Nanobody variants against a DUF1330 domain-containing protein

The nanobody covers a surface of the target, a DUF1330 domain-containing protein from Pseudomonadota, where a helical stretch lies beside several strands and charged side chains mingle with hydrophobic ones. All structures and outcomes are computed rather than measured, with each change's effect inferred from a prediction of the interface.

Target sequence: MTAYIIVGLTPKDAEKLQQYGARVASTLAKYSGEVLVKGSVEQLHGKFEHKAQVILEFPSREDAYNWYHSEEYQALISTRDLGMDSQFQLIG

Starting nanobody: EVQLVESGGGVVQPGGSLRLSCAASGFIGIFDVMYWYRQAAGIERELIASIDSDGDARYVDSVKGRFTISRDNSENTMYLQMNSLRAEDTGLYYCAAANIYNSSSFGDEYVYWGQGTLVTVSS

Numbering is sequential along each chain and follows no antibody scheme. At the start, the binder's framework meets target Asp13, Ala14 and Glu15, its CDR2 aspartates pair with target Lys51, and CDR3 spans helix and strands. Each variant is made from, and compared with, the template: the best design so far.

1. The changes are p.Arg58Asn in CDR2 and p.Ser103Glu in CDR3. Arg58 forms a salt bridge with target Asp85, while Ser103 grazes target Lys38. Predicted affinity is lower. Asn58 has no stable partner and Glu103 only brushes the lysine, so an ion pair seems to be lost without compensation.

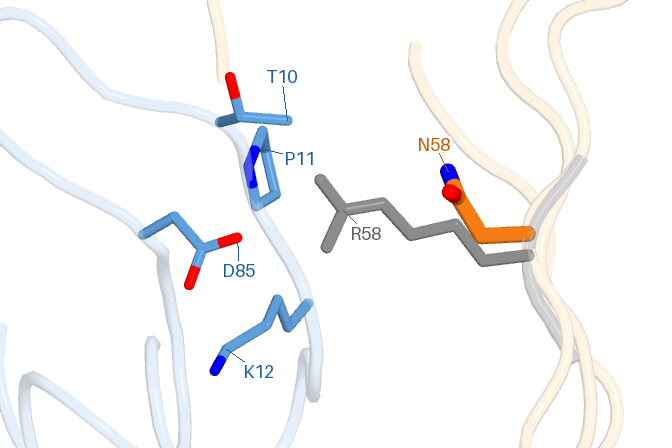
Binder p.Arg58Asn with target Thr10, Pro11, Lys12 and Asp85; the old side chain is gray, the new one orange and target residues blue. Here and below, any dashes link polar atoms that lie close in one sampled model; the text goes by what most predictions agree on, which may be fewer bonds.

2. This variant pairs p.Asp54Glu in CDR2 with p.Tyr110Pro in CDR3. Asp54 is salt-bridged to target Lys51, and Tyr110 lightly touches target Gln18. Computed binding goes down sharply. The complex cannot be modelled reliably, leaving no contacts to interpret. Proline may distort CDR3, or the longer acid may fit poorly.

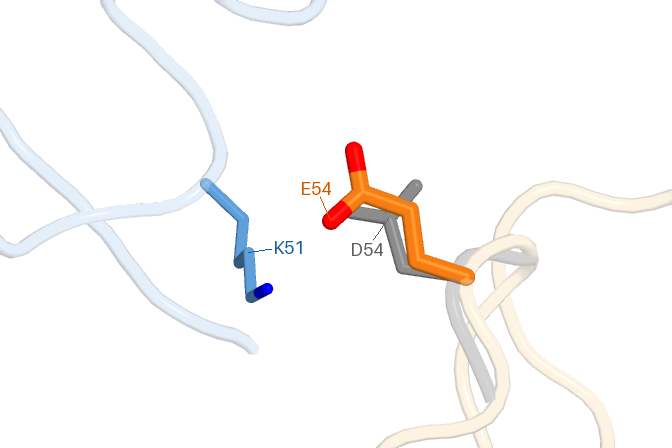
Binder p.Asp54Glu with target Lys51, the variant superimposed on the template's pose.

3. With p.Asp56Arg in CDR2 comes p.Glu109Asn in CDR3. Asp56 pairs with target Lys51; Glu109 pairs with target Lys38 and hydrogen-bonds through its backbone to target Gln18. The combination is expected to reduce affinity. Asn109 bonds to the backbone of target Leu17, but Arg56 brings positive charge near target Lys51. Repulsion and the missing salt bridges probably outweigh the gain.

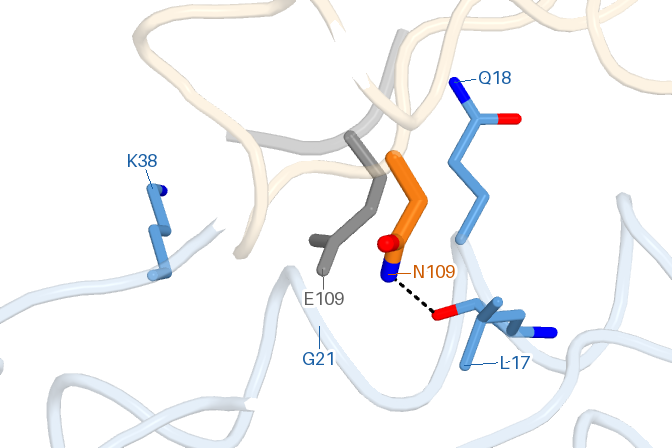
Binder p.Glu109Asn with target Leu17, Gln18, Gly21 and Lys38.

4. CDR3 receives p.Asn102Asp and p.Glu109Leu. Asn102 has no persistent contact, whereas Glu109 engages target Lys38 and Gln18. The pair is predicted to be neutral, and the starting design remains the template. Asp102's backbone bonds to target Lys38, and Leu109 rests against target Leu17 and Gln18. These gains, plus a salt bridge from binder Glu44 to target Lys16, may offset ion pairs lost at binder positions 54, 58 and 109.

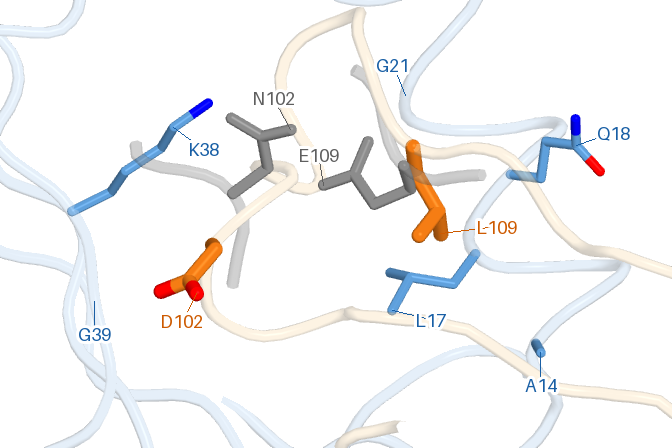
Binder p.Glu109Leu and p.Asn102Asp with target Leu17, Gln18, Lys38 and neighbors.

5. Also in CDR3 are p.Tyr101Asp and p.Ser105Asn. Tyr101 lies against target Pro11, Gly39, Ser40 and Ala52; Ser105 skims target Val35 and Lys38. Predicted affinity is higher, and both changes enter the template. Asp101 makes little contact, but Asn105's backbone bonds to target Lys38, and binder Ile100 settles against target Lys38 and Ala52. Removing the ring may let the loop seat better.

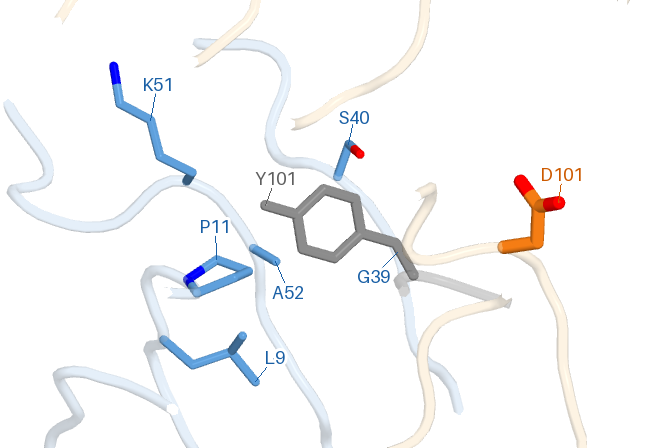
Binder p.Tyr101Asp with target Pro11, Gly39, Ser40, Ala52 and neighbors.

6. Here p.Asp32Leu in CDR1 accompanies p.Ser104Gly in CDR3. Asp32 scarcely reaches target Ser40, and Ser104 has no regular partner. Computed binding goes up, making this the template. Leu32 contacts target Pro11 and Lys51, while Gly104 grazes target Lys38. The binder shifts, its Tyr35 bonding to the backbone of target Lys12 and its Asp56 losing a salt bridge. Added nonpolar contact and glycine's flexibility could each contribute.

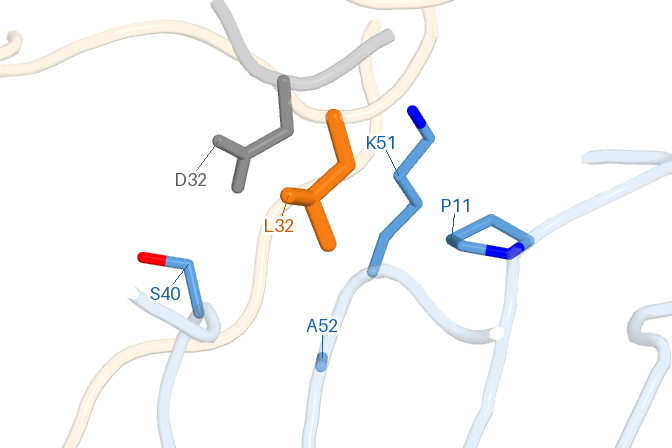
Binder p.Asp32Leu with target Pro11, Ser40, Lys51 and Ala52.

7. The CDR3 changes are p.Gly107Gln and p.Val111Phe. Gly107 brushes target Gly21 and Val24, and Val111 sits on target Ala14, Leu17 and Gln18. They are predicted to be strongly deleterious together. Phe111 keeps valine's partners and Gln107 finds none, while binder residues 101 to 103 lose hydrogen bonds to target Lys38. Extra bulk against the helix may displace the loop.

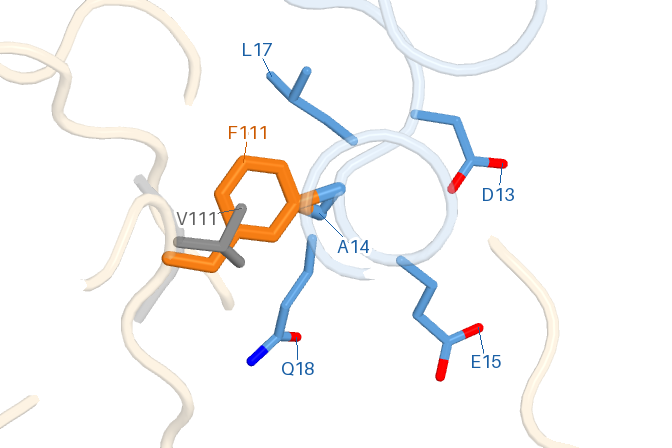
Binder p.Val111Phe with target Ala14, Leu17, Gln18 and neighbors.

8. Aromatic rings arrive through p.Asp54Trp and p.Ser103Tyr. Asp54 pairs with target Lys51, and Ser103's backbone now bonds to target Lys38. Predicted affinity is much lower. Trp54 leans on its lysine without balancing the charge, Tyr103 makes only glancing contact, and binder Asn102 loses its hold on target Val37 and Lys38. Both polar anchors appear weakened.

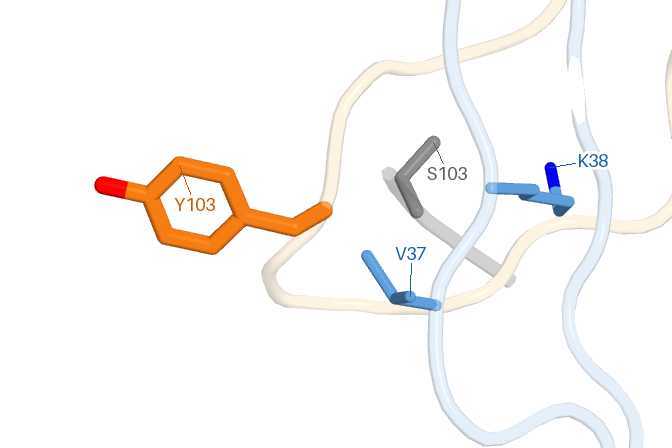
Binder p.Ser103Tyr with target Val37 and Lys38, the template superimposed on the variant's pose.

9. This variant carries p.Asp52Phe in CDR2 and p.Tyr110Arg. Asp52 is salt-bridged to target Lys51, and Tyr110 touches target Leu17. The changes are expected to enhance affinity, and both are kept. Phe52 covers target Thr10, Pro11 and Lys51, while Arg110 has no lasting contact. Binder Asp56 regains its bridge to that lysine, although binder Arg58 also draws near it. The ring plausibly adds packing while neighboring acids satisfy the charge.

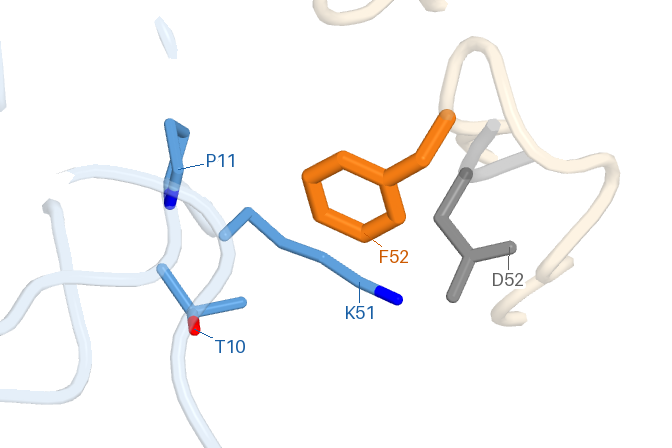
Binder p.Asp52Phe with target Thr10, Pro11 and Lys51.

10. Next, p.Asp54Arg joins p.Gly104Ala. Asp54 still pairs with target Lys51, and Gly104 just reaches target Lys38. Computed binding goes down steeply. Neither new residue holds a contact, and binder Asp101 loses its backbone bond to target Lys38. Reversing the charge beside a lysine is a likely cause, though alanine may also restrict CDR3.

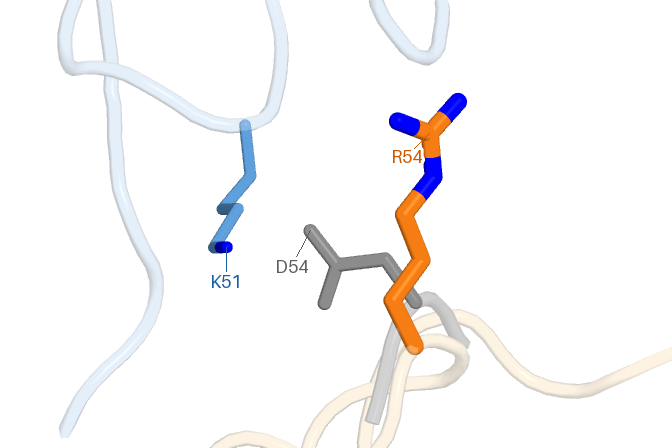
Binder p.Asp54Arg with target Lys51.

11. The changes are p.Phe52Ile and p.Asn105Trp. Phe52 covers target Thr10, Pro11 and Lys51; Asn105 skims target Ala25, Val35 and Lys38. Predicted affinity is lower. Trp105 reaches target Glu34 and Val35, but Ile52 misses the proline and binder Asp56 loses its salt bridge. A branched side chain may cover this patch less well than a flat ring.

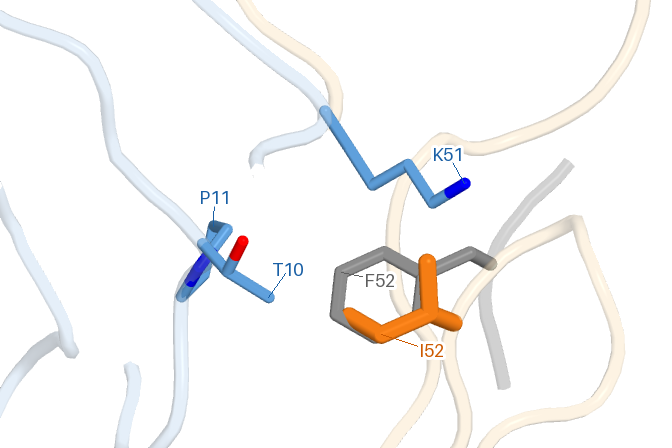
Binder p.Phe52Ile with target Thr10, Pro11 and Lys51.

12. Adjacent positions take p.Asn102Trp and p.Ser103Tyr. Asn102 rests on target Val37 and hydrogen-bonds to the backbone of target Lys38, a residue that Ser103's backbone also engages. The variant is predicted to be deleterious. Trp102 lies against the lysine and Tyr103 grazes it, but their predecessors' hydrogen bonds vanish. New backbone bonds from binder Asn105 and Gly107 apparently fail to compensate.

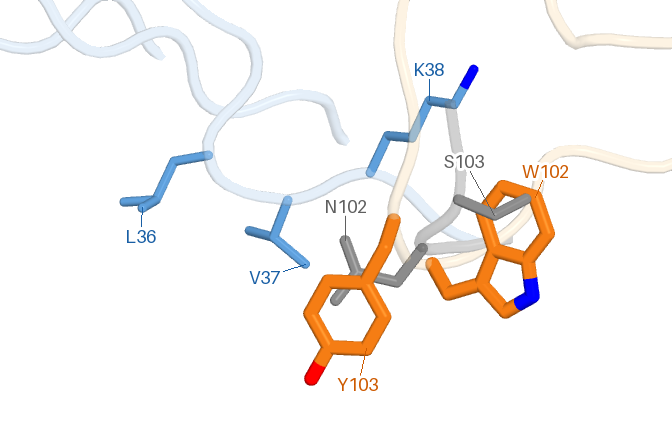
Binder p.Asn102Trp and p.Ser103Tyr with target Leu36, Val37 and Lys38.

13. The reversion p.Phe52Asp comes with p.Asn102Asp. Phe52 spans target Thr10, Pro11 and Lys51, while Asn102 holds target Val37 and Lys38. This is expected to reduce affinity greatly. Asp52 retains only its lysine contact, Asp102 hardly engages, and binder Asp56 loses its salt bridge. Aspartate lacks asparagine's side-chain hydrogen-bond donor, which may matter more than in variant 4, where Asn102 has no contact to lose.

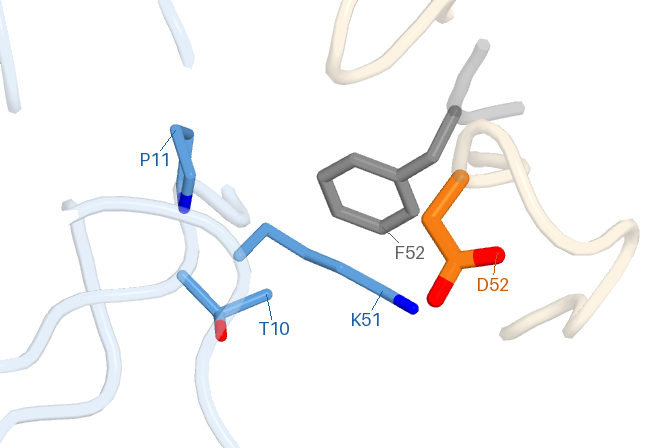
Binder p.Phe52Asp with target Thr10, Pro11 and Lys51.

14. Here p.Arg58Tyr is combined with p.Gly104Trp. Arg58 sits near the like-charged target Lys51, and Gly104 brushes target Lys38. Computed binding goes down. Tyr58 has no stable partner, Trp104 only skims target Val35 and Leu36, and binder Asp101 and Asn102 lose contacts. Disturbing CDR3 probably costs more than any relief from repulsion returns.

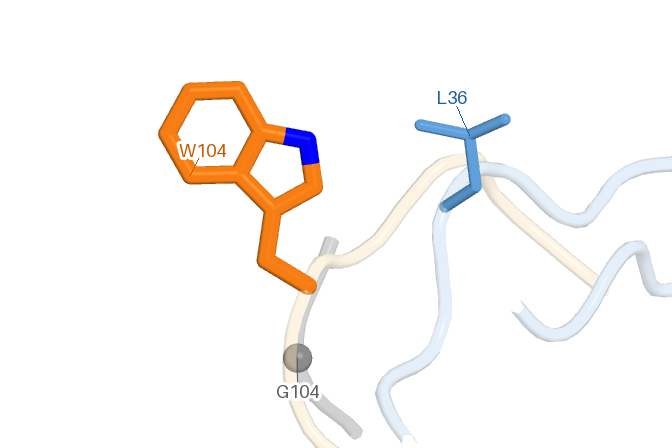
Binder p.Gly104Trp with target Leu36.

15. This variant joins the reversion p.Asp101Tyr to p.Glu109Leu. Both old residues engage target Lys38, Asp101 through its backbone and Glu109 by a salt bridge. Predicted affinity is far lower. Tyr101 does not recover its original packing, Leu109 touches target Leu17, and binder Asn102 loses its hydrogen bonds. The polar network around the lysine seems to unravel.

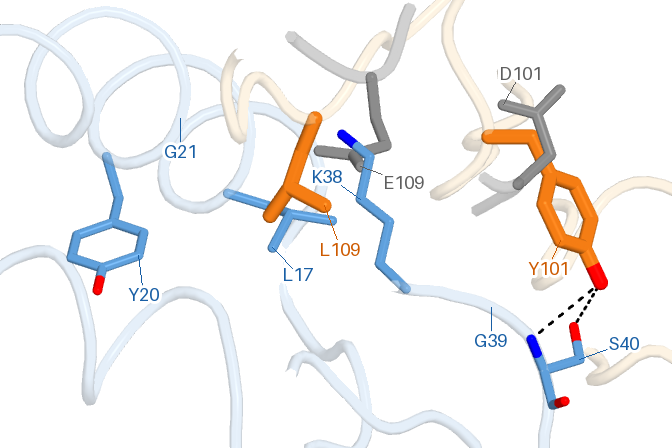
Binder p.Asp101Tyr and p.Glu109Leu with target Leu17, Lys38, Gly39 and neighbors.

16. CDR3 takes p.Asn102Asp and p.Gly104Arg. Asn102 holds target Val37 and Lys38, and Gly104 lightly touches the latter. The pair is predicted to be deleterious. Asp102 merely grazes the lysine, Arg104 finds no partner, and binder Asp101 and Ser103 lose their backbone bonds. The missing amide, a less flexible loop or both may be responsible.

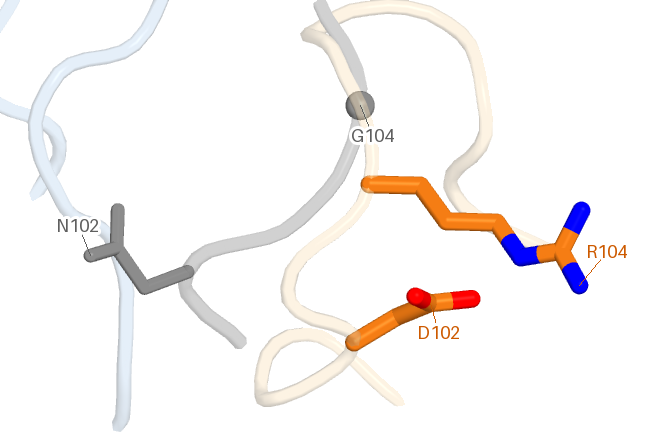
Binder p.Asn102Asp and p.Gly104Arg, the template superimposed on the variant's pose, with no target residue near enough to draw.

The best design is variant 9, whose predicted affinity is far higher than the starting nanobody's and whose interface is modelled with confidence. It carries p.Asp32Leu, p.Asp52Phe, p.Tyr101Asp, p.Ser104Gly, p.Ser105Asn and p.Tyr110Arg.

Final sequence: EVQLVESGGGVVQPGGSLRLSCAASGFIGIFLVMYWYRQAAGIERELIASIFSDGDARYVDSVKGRFTISRDNSENTMYLQMNSLRAEDTGLYYCAAANIDNSGNFGDERVYWGQGTLVTVSS

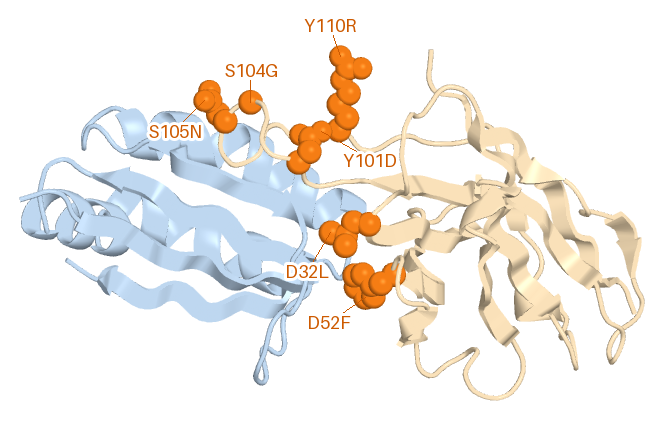
The whole final complex, with the target pale blue, the binder pale orange and side chains that differ from the start as orange spheres.

Because the changes come in pairs, preferences at single positions remain inferences. Around target Lys38, the predictions favor a compact, polar CDR3: Asp101, Asn102 and Ser103 supply hydrogen bonds, largely through backbone, Gly104 likely lends flexibility, and Glu109 supplies the countercharge. Around target Lys51, they favor acids at binder positions 54 and 56, with an aromatic ring at 52 extending over target Thr10 and Pro11. Binder Leu32 and Arg110 belong to favorable pairs but are not among the final interface's main contacts.

The rest of the modelled interface relies on binder residues that are never varied. Hydrophobic Ile100 lies on target Lys38 and Gly39, and Phe106 nestles among target Tyr20, Val24, Leu28, Val54 and Leu56. Binder Tyr35, Tyr37, Arg45, Leu47 and Trp113 surround target Asp13 to Glu15.

The predictions disfavor replacing binder Asp54, placing positive charge at 54 or 56, and crowding positions 101 to 105 or 107 with bulky side chains. Added packing is favored chiefly where the polar contacts to both target lysines survive.